# Computational notebook: a nanobody against a phage tail assembly chaperone

The target is a tail assembly chaperone from a Caudoviricetes phage, a class of protein that helps build the phage tail. The site poses a mixed chemical problem. Its helices show greasy side chains, leucine, methionine and phenylalanine, set among asparagine, glutamine, lysine and glutamate. The loops beside them are rich in glycine and acidic residues. A binder has to cover the greasy patches without burying polar groups that are left unsatisfied, and it has to choose its charges with care. The binder is a nanobody, a single antibody domain that makes contact mainly through three loops, CDR1, CDR2 and CDR3.

No binding was measured here: the structures and the outcomes alike are computed by a structure prediction model. Residues are numbered sequentially along each chain, not by an antibody scheme.

Target sequence: MQKIKINATSIGREKPVVLPVTVANVKKTLEFQAKQYNDGKKLEKYFQDGQADTSDVDFLLDNNLVMANQLDNIVKYITDVLELTDEEVEKLNNASTNDVYTLSSEISSKFINPSGEEVEEGGTPSKPQQSINEH

Starting binder, the first template: QVQLVESGGGLVQAEGSLRLSCLVSGDMFGMNPMGWYRQAPGKQREFVARIIIGGSIKYADSVRGRFTISKDNSKKTLYLQMGSLQPEDTAVYYCRLVNFGDYWGQGTQVTVSS

Predicted complex (target, then binder):
Amino acid sequence: MQKIKINATSIGREKPVVLPVTVANVKKTLEFQAKQYNDGKKLEKYFQDGQADTSDVDFLLDNNLVMANQLDNIVKYITDVLELTDEEVEKLNNASTNDVYTLSSEISSKFINPSGEEVEEGGTPSKPQQSINEH
Amino acid sequence: QVQLVESGGGLVQAEGSLRLSCLVSGDMFGMNPMGWYRQAPGKQREFVARIIIGGSIKYADSVRGRFTISKDNSKKTLYLQMGSLQPEDTAVYYCRLVNFGDYWGQGTQVTVSS
């Protein structure tokens, strides 16, 4: 069975966590990505012409709520996939937001591209032959 | 406090390529919506590309298929890979990050000669 390795030192796991690439773990990852994408889409109306006004109270409120909900989804995803203990969840909630986001990004990207190759987050708009390996 | 520093601009021949980088200081890089914008002399700043958490990416129609936005979370860097460059792509390119405020870099000049 194909496996991935995750560096989770930010929550006190000193050795890399080895996770099997199972239907269940891939499904959790796809569902997580869909939730993050759907939340992010709520901000699209503010960026359509590059003229979003950061003094706009509706934008600030929506951005804060999207970020808060995305953090909740990230903590839940990491907890579920790594099967965190209550103590480890406490460490995760006390970690920096960048560390938490980076951990979720490492986990999700490795389940999508389990070859072990490191890829940049993002996509290509029209080049199919390499886009799969870049994710 | 968030600071954005663009680099990678310069002079390039038509049909050439450039890679722009935007280094972000601060702890909020990975979660924040980010994008690239450009402003040619005498014109309004226009949208080029954006990326939002979860990987939602959008391009302006004028650059779709030629430009690629990406980010490297470990380096806290947003990228714009620009290919098949044309003289009309000549502009100052700005990186933008949005969190509790709206942050713009100082810009980097891209000049495409024919």

1. Candidate 1 carries Met31Ile in CDR1 together with Ile51His and Ile52Asp in CDR2. Its predicted binding is weaker, so the template stays as it was. Neither the template nor the candidate can be placed on the target with confidence, so there are no contacts to compare. One possible reason is that two greasy CDR2 side chains become a polar one and an acidic one, which would suit a greasy surface less well. The three changes came together, and none can be blamed alone.

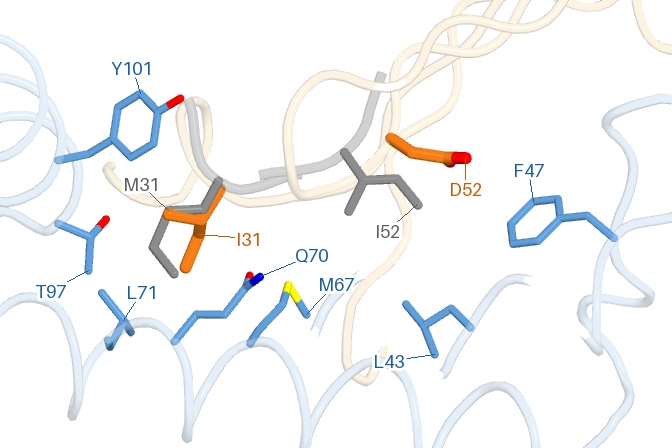
Close-up of Met31Ile and Ile52Asp, old side chains in gray and new ones in orange, with target residues including Leu43, Phe47, Met67 and Tyr101 in blue. Dashes in these pictures mark polar contacts in a single prediction; a bond that most other predictions lack is treated as absent in the text.

2. Candidate 2 has a single mutation, Asn99Ser, in CDR3. It ranks about level with the template, which is kept. The template still has no reliable pose, so the old role of Asn99 is unknown. In the candidate, Ser99 makes only a slight contact with the target's Asn63. Exchanging one small polar side chain for another may simply change little here.

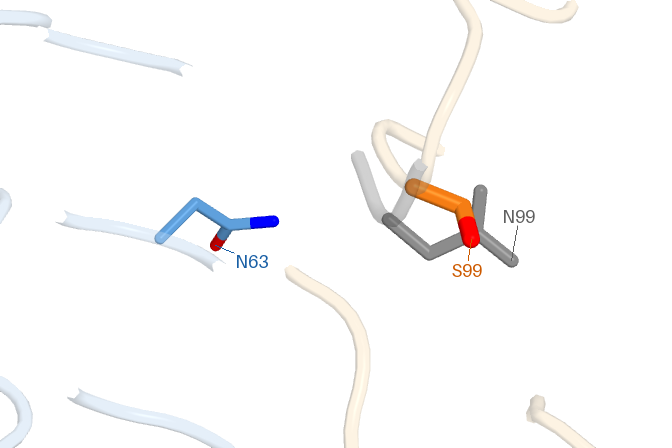
Close-up of Asn99Ser beside the target's Asn63.

3. Candidate 3 replaces an aromatic CDR3 residue with a charged one, Phe100Arg. Predicted binding is stronger, and Arg100 is carried forward in the new template. Phe100 had no dependable placement to compare with, while Arg100 lightly touches Leu60 and Asn64 of the target. Arginine combines a long hydrocarbon stretch with a charged end, which may suit a neighborhood that is part greasy and part polar. Contacts this light explain the gain only loosely.

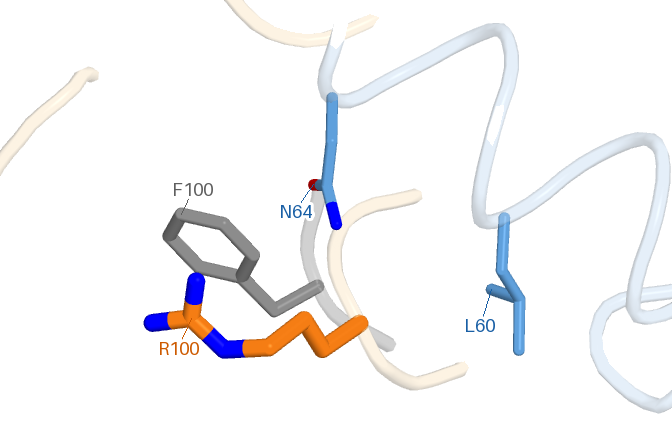
Close-up of Phe100Arg with the target's Leu60 and Asn64.

4. Candidate 4 combines Gly30Leu in CDR1 with Arg50Tyr in CDR2. It ranks worse, and the template is unchanged. In the template, Gly30 sits lightly against the target's Asn98 and Tyr101, and Arg50 lies against the target's Phe47. In the candidate neither new side chain can be placed reliably. Leucine is much bulkier than glycine and may crowd a close approach, but the pair was tested together, so the loss cannot be assigned to either mutation.

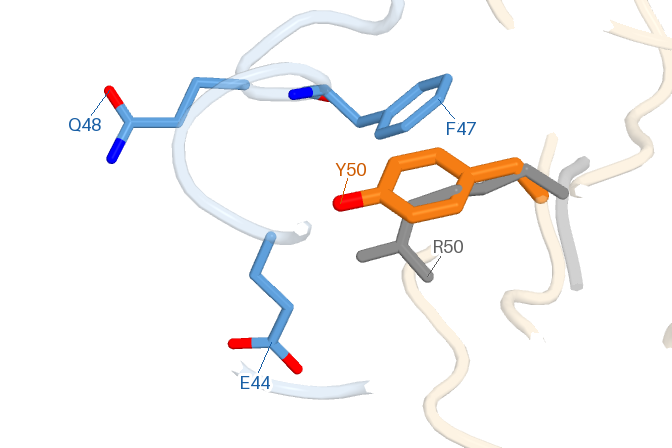
Close-up of Arg50Tyr with the target's Glu44, Phe47 and Gln48.

5. Candidate 5 makes three changes to leucine: Gly30Leu and Met31Leu in CDR1, and Ile52Leu in CDR2. Predicted binding is weaker than the template's, and nothing is carried forward. Before the change, Met31 nestles among the target's Met67, Leu71 and Tyr101, while Ile52 rests on Gly40 and Glu44. Gly30 has its light contact with Asn98 and Tyr101. Afterwards, none of the three leucines has a trustworthy position. The swaps at 31 and 52 keep the greasy character, so the contacts do not show which change does the harm.

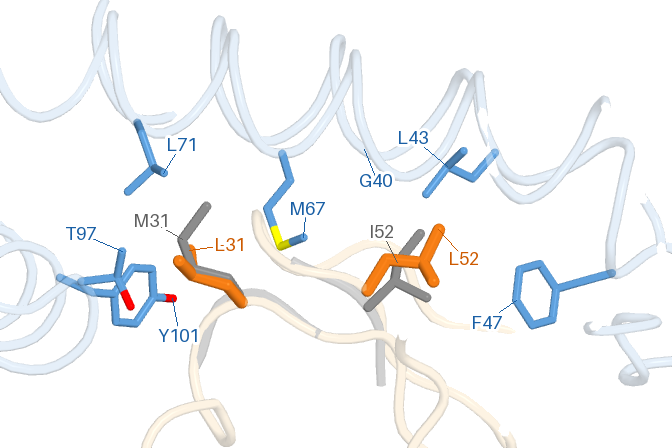
Close-up of Met31Leu and Ile52Leu, with target residues including Gly40, Leu43, Met67, Leu71 and Tyr101.

6. Candidate 6 pairs Met31Leu in CDR1 with Ser56Ala in CDR2. This one also ranks worse, and the template stands. Met31 has the same greasy surroundings as before, and Ser56 forms a hydrogen bond with the target's Glu44. Alanine cannot make that bond through its side chain, which may contribute to the loss. The candidate's own pose is unreliable, however, and the two effects cannot be separated.

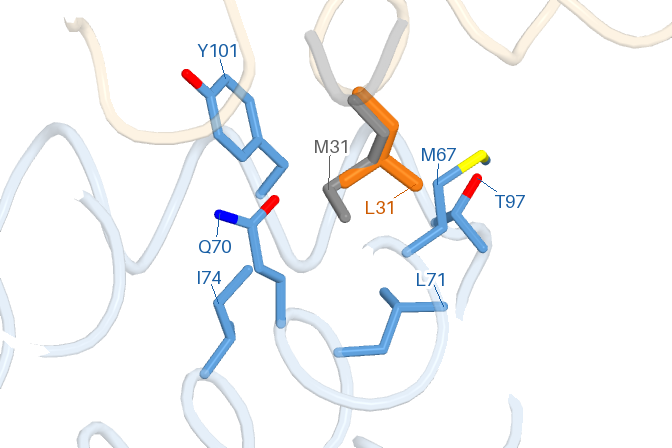
Close-up of Met31Leu, with target residues including Met67, Gln70, Leu71 and Tyr101.

7. Candidate 7 rebuilds part of CDR2 with Arg50Tyr, Ile52Leu and Ile53Pro. It ranks far better, and all three mutations enter the template. Residue 50 keeps its contact with the target's Phe47 and adds Gly50. Residue 52 gives up Gly40, keeps Glu44 and gains Leu43 and Phe47. Residue 53 moves from Gln70 and Tyr101 to Leu43, and its backbone now hydrogen bonds to Gln70. The binder's own framework Phe47 also comes to rest on the target's Asp49. Leu52 and Pro53 both meet Leu43, so better greasy contact there may be part of the gain, though no single mutation can take the credit.

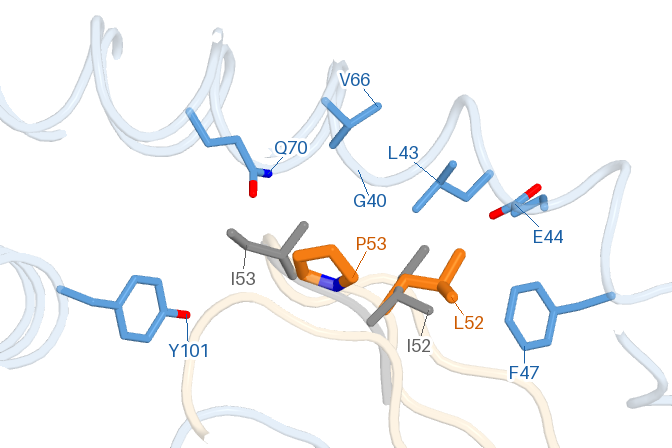
Close-up of Ile53Pro and Ile52Leu, with target residues including Leu43, Glu44, Phe47 and Gln70.

8. Candidate 8 joins Met31Leu in CDR1 to Gly101Tyr in CDR3. Predicted binding is stronger, and both mutations are carried forward. Leu31 keeps Met67, Leu71 and the target's Tyr101 but drops Gln70 and Ile74. The binder's new Tyr101 has no steady contact with the target, where Gly101 had only grazed Thr54. Elsewhere, Asn32 gains a hydrogen bond to Asn63, Pro33 reaches Leu43 and Leu52 reaches Gly40. Against that, the backbone bond from Pro53 to Gln70, the bond from Ser56 to Glu44 and the contact of the binder's Tyr37 with Gly50 all go. With contacts both won and lost, the picture does not settle why this pair ranks higher.

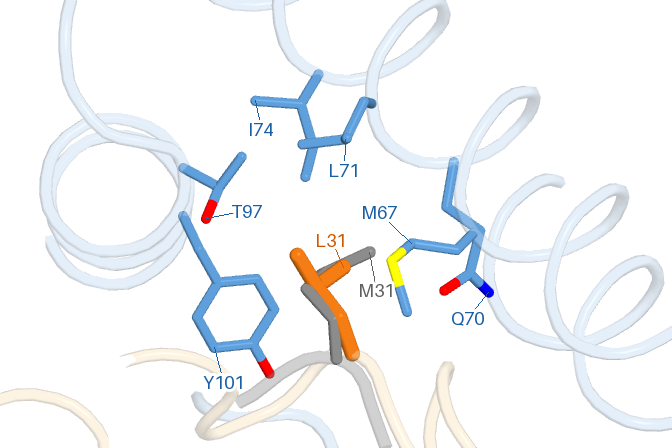
Close-up of Met31Leu, with target residues including Met67, Gln70, Leu71, Ile74 and Tyr101.

9. Candidate 9 tests Tyr50Ile in CDR2 on its own. It ranks worse, and the template keeps Tyr50. The tyrosine lies against the target's Phe47 and Gly50, whereas the isoleucine holds Phe47 only. Leu52 also loses its contact with Gly40, while Ser56 regains a hydrogen bond to Glu44 that does not make up the difference. The likely reason is size: isoleucine is smaller than tyrosine, has no aromatic ring and covers less of the loop.

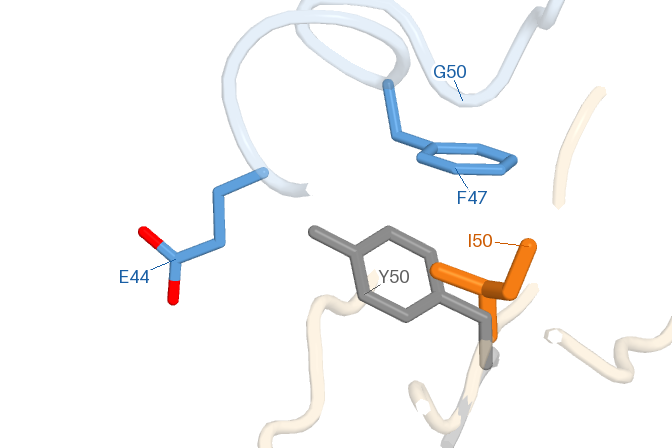
Close-up of Tyr50Ile with the target's Glu44, Phe47 and Gly50.

10. Candidate 10 also changes one CDR2 residue, Pro53Trp. Predicted binding is far weaker, and the template stays put. Pro53 sits on the target's Leu43. Trp53 leaves it for Met67, Gln70 and Tyr101, and its backbone hydrogen bonds to Gln70. By itself the new residue touches more of the target, yet its neighbors suffer: Met28 loses Met67, Leu52 loses Glu44 and Ser56 loses Lys41, though Ser56 does bond to Glu44. Tryptophan's bulk probably disturbs a fit that the small proline allows.

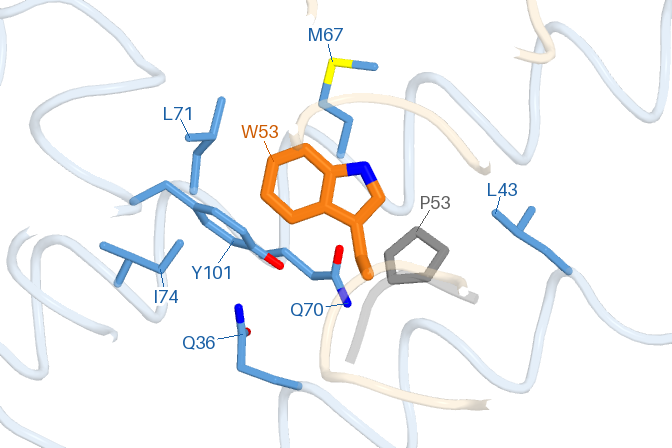
Close-up of Pro53Trp, with target residues including Leu43, Met67, Gln70 and Tyr101.

11. Candidate 11 brings together Gly30Asn and Asn32Leu in CDR1 with Pro53Val in CDR2. It ranks far worse than the template, which is kept. Asn30 makes a fuller contact with the target's Tyr101 than glycine did. Leu32 gives up the hydrogen bond to Asn63 and only brushes that residue and Met67. Val53 shifts from Leu43 to Gln70. Pro33 also leaves Leu43, and Tyr50 leaves Gly50. Leucine's side chain cannot form the bond to Asn63, which may matter, but three changes are tangled together here.

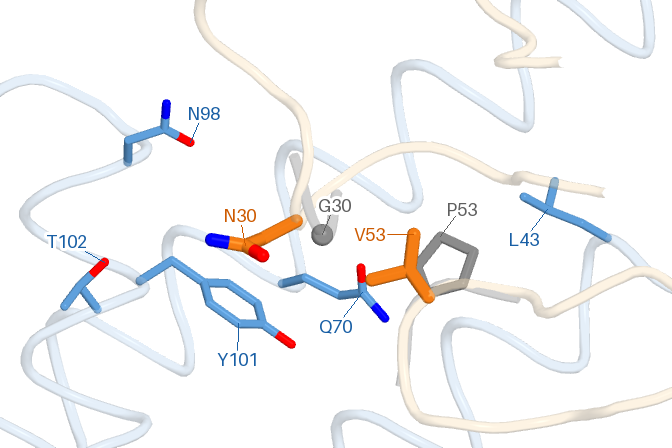
Close-up of Pro53Val and Gly30Asn, with target residues including Leu43, Gln70, Asn98 and Tyr101.

12. Candidate 12 carries Leu52Tyr in CDR2 and Arg100Val in CDR3. The prediction falls far below the template, and neither mutation is kept. Leu52 spans the target's Gly40, Leu43, Glu44 and Phe47, while Tyr52 retains only Glu44 and Phe47. Arg100 rests on Leu60, and Val100 merely skims Leu60 and Thr54. The bond from Asn32 to Asn63 disappears, and Arg96 now bonds to the backbone of Gly50. A larger, more polar tyrosine may fit less well against Leu43, but the shorter Val100 could be equally at fault.

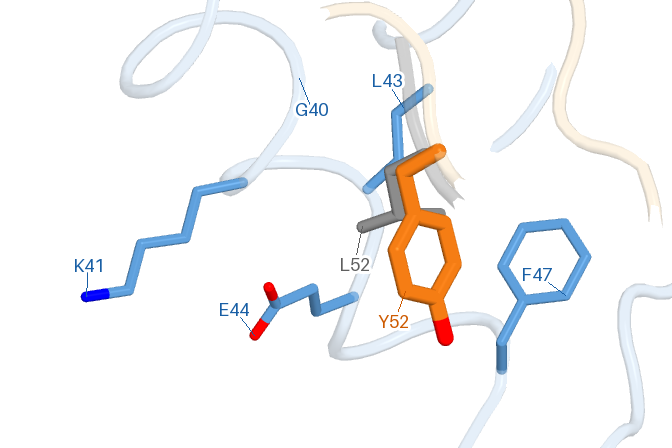
Close-up of Leu52Tyr, with target residues including Gly40, Leu43, Glu44 and Phe47.

13. Candidate 13 pairs Leu31Phe in CDR1 with Arg96Lys in CDR3. It ranks about the same as the template, which remains in place. Phe31 touches everything Leu31 did, the target's Met67, Leu71 and Tyr101, and adds Gln70, Ile74 and Thr97. Arg96 bonds to the backbone of Ala52, and Lys96 bonds to Gln51 instead. The cost is the loss of Asn32's bond to Asn63, framework Lys71's bond to the target's Tyr101 and Val98's contact with Phe47. Gains and losses may roughly cancel.

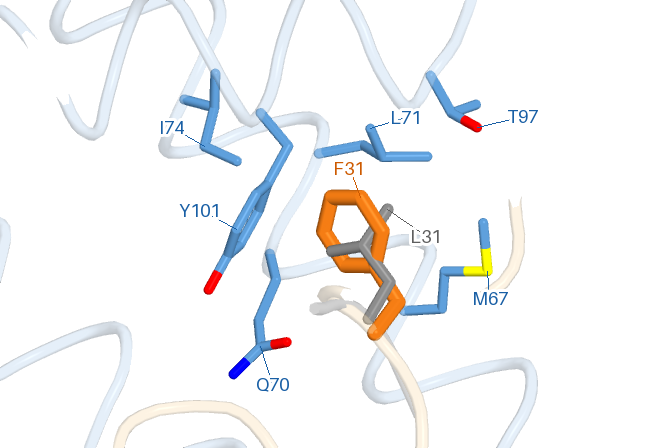
Close-up of Leu31Phe, with target residues including Met67, Gln70, Leu71, Ile74, Thr97 and Tyr101.

14. Candidate 14 holds Phe29Pro and Asn32Thr in CDR1 and Tyr50Trp in CDR2. It ranks far worse, and the template is retained. Phe29 has a faint contact with the target's Asn98 and Tyr101, which Pro29 loses. Thr32 exchanges the hydrogen bond to Asn63 for a slight touch on Met67. Trp50 keeps Phe47 and Gly50 and even bonds to the backbone of Gly50. Around them, Asp27 loses its bond to Thr97, Met28 leaves Met67 and Pro33 leaves Leu43. The damage shows mostly in CDR1, so the two changes there are suspects, but this is not isolated.

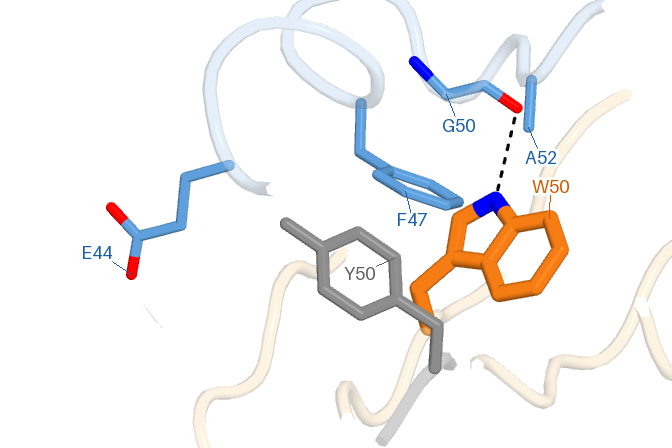
Close-up of Tyr50Trp with the target's Glu44, Phe47, Gly50 and Ala52.

15. Candidate 15 combines Leu31Ile in CDR1, Ser56Glu in CDR2 and Arg96Gly in CDR3. Predicted binding is far weaker, and the template does not change. The template has Leu31 against Met67, Leu71 and the target's Tyr101, Ser56 against Tyr37 and Lys41, and Arg96 bonded to the backbone of Ala52. The candidate cannot be placed with confidence, so the fate of these contacts is unknown. Glycine has no side chain with which to replace arginine's bond, one plausible part of the loss among three changes.

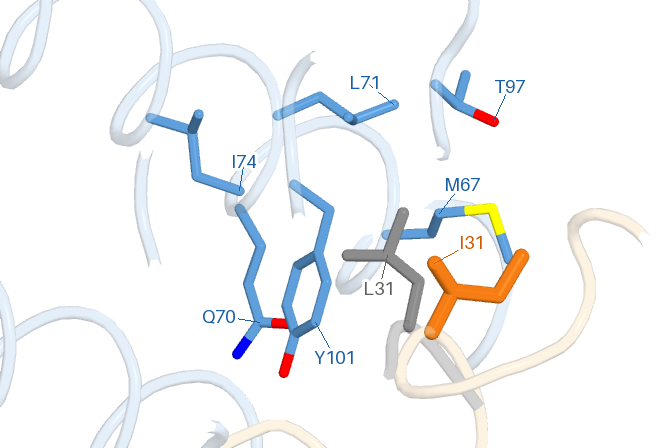
Close-up of Leu31Ile, the variant laid onto the earlier design's pose, with target residues including Met67, Leu71 and Tyr101.

16. Candidate 16 sets Leu31Ile in CDR1 beside Ser56Ala in CDR2. It ranks worse, and the template holds. Ile31 keeps the target's Met67 and Tyr101 but loses Leu71. Ala56 stays against Tyr37 and Lys41, just as Ser56 did. Asp27 gains contact and hydrogen bonds with Thr97, while Met28 loses Met67 and framework Asn73 loses its bond to Tyr101. The lost greasy contact at Leu71 makes position 31 the likelier source of the trouble, though the two mutations were not tested apart.

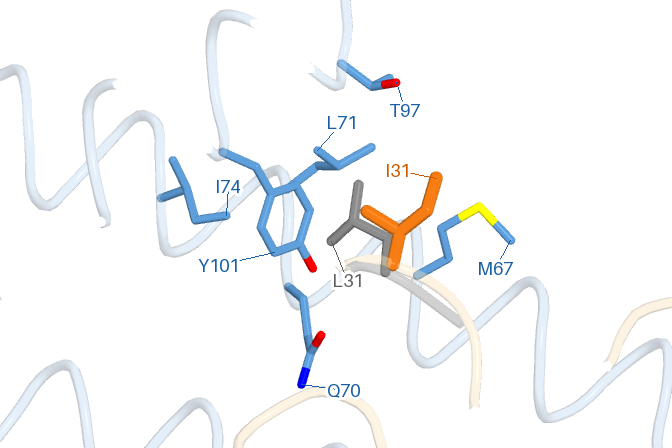
Close-up of Leu31Ile, with target residues including Met67, Leu71, Ile74 and Tyr101.

17. Candidate 17 joins Pro33Thr in CDR1 to Asn99Leu in CDR3. It ranks far worse, and the template is kept. Pro33 covers the target's Leu43 and Phe47. Thr33 holds Phe47 and bonds to Asn63, but leaves Leu43. Asn99 only grazes Thr54, Leu60 and Asn63, while Leu99 settles on Met67. The whole pose shifts: Asn32 loses its bond to Asn63, Tyr50 loses Gly50, and the binder's Asp61 ends up near the target's Asp49. Two like charges brought close together are unfavorable and may add to the loss, which cannot be pinned on either mutation.

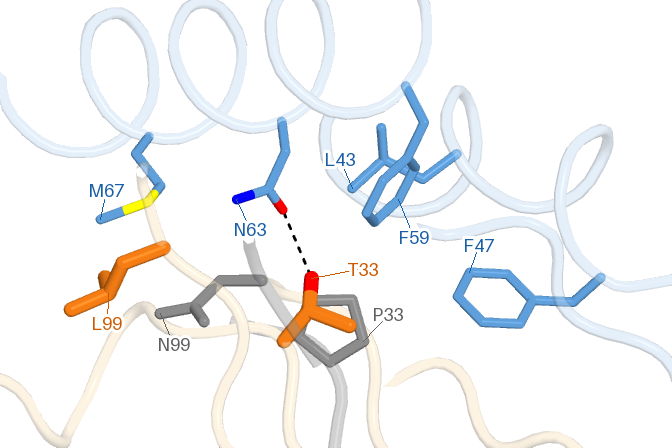
Close-up of Pro33Thr and Asn99Leu with the target's Leu43, Phe47, Phe59, Asn63 and Met67.

The best design overall is therefore the template set by candidate 8. It differs from the start by Met31Leu, Arg50Tyr, Ile52Leu, Ile53Pro, Phe100Arg and Gly101Tyr. It ranks far better than the start, and its modelled interface is confident.

Final binder: QVQLVESGGGLVQAEGSLRLSCLVSGDMFGLNPMGWYRQAPGKQREFVAYILPGGSIKYADSVRGRFTISKDNSKKTLYLQMGSLQPEDTAVYYCRLVNRYDYWGQGTQVTVSS

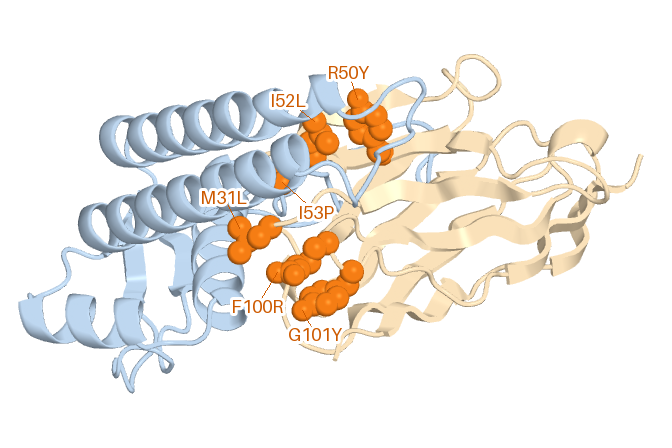
The whole final complex, target in pale blue and binder in pale orange, with the side chains that differ from the start shown as orange spheres.

What this target wants, as far as the predictions go, is a compact greasy core with polar contacts around it. In CDR2, they favor a tyrosine at 50 against the target's Phe47 and Gly50, and isoleucine alone is a poorer substitute. Leucine at 52 and proline at 53 cover the region around Leu43. Tryptophan at 53 is strongly disfavored on its own, and valine at 53 and tyrosine at 52 appear only in losing combinations.

In CDR1, position 31 calls for a greasy side chain facing Met67, Leu71 and Tyr101. Leucine serves in the best design and phenylalanine holds level in a pair, while isoleucine sits in losing sets each time. Proline at 33 meets Leu43 and Phe47. Asn32 bonds to Asn63, but candidate 13 loses that bond without falling behind, so it looks helpful rather than essential. Gly30 is best left small until a replacement is tested alone.

In CDR3, arginine at 100 is favored over phenylalanine in a direct test. Position 96 seems to want a side chain that can hydrogen bond, arginine or perhaps lysine. The framework helps too: Lys71 and Asn73 both bond to the target's Tyr101, and neither was varied.

The predictions advise against bulk at position 53 and against giving up contact with Leu43. They also suggest caution with added acids near the target's own acidic residues, though aspartate at 52 and glutamate at 56 failed only in company. More contacts at one residue do not guarantee a better design, as Trp53 shows: what its neighbors lose counts as well.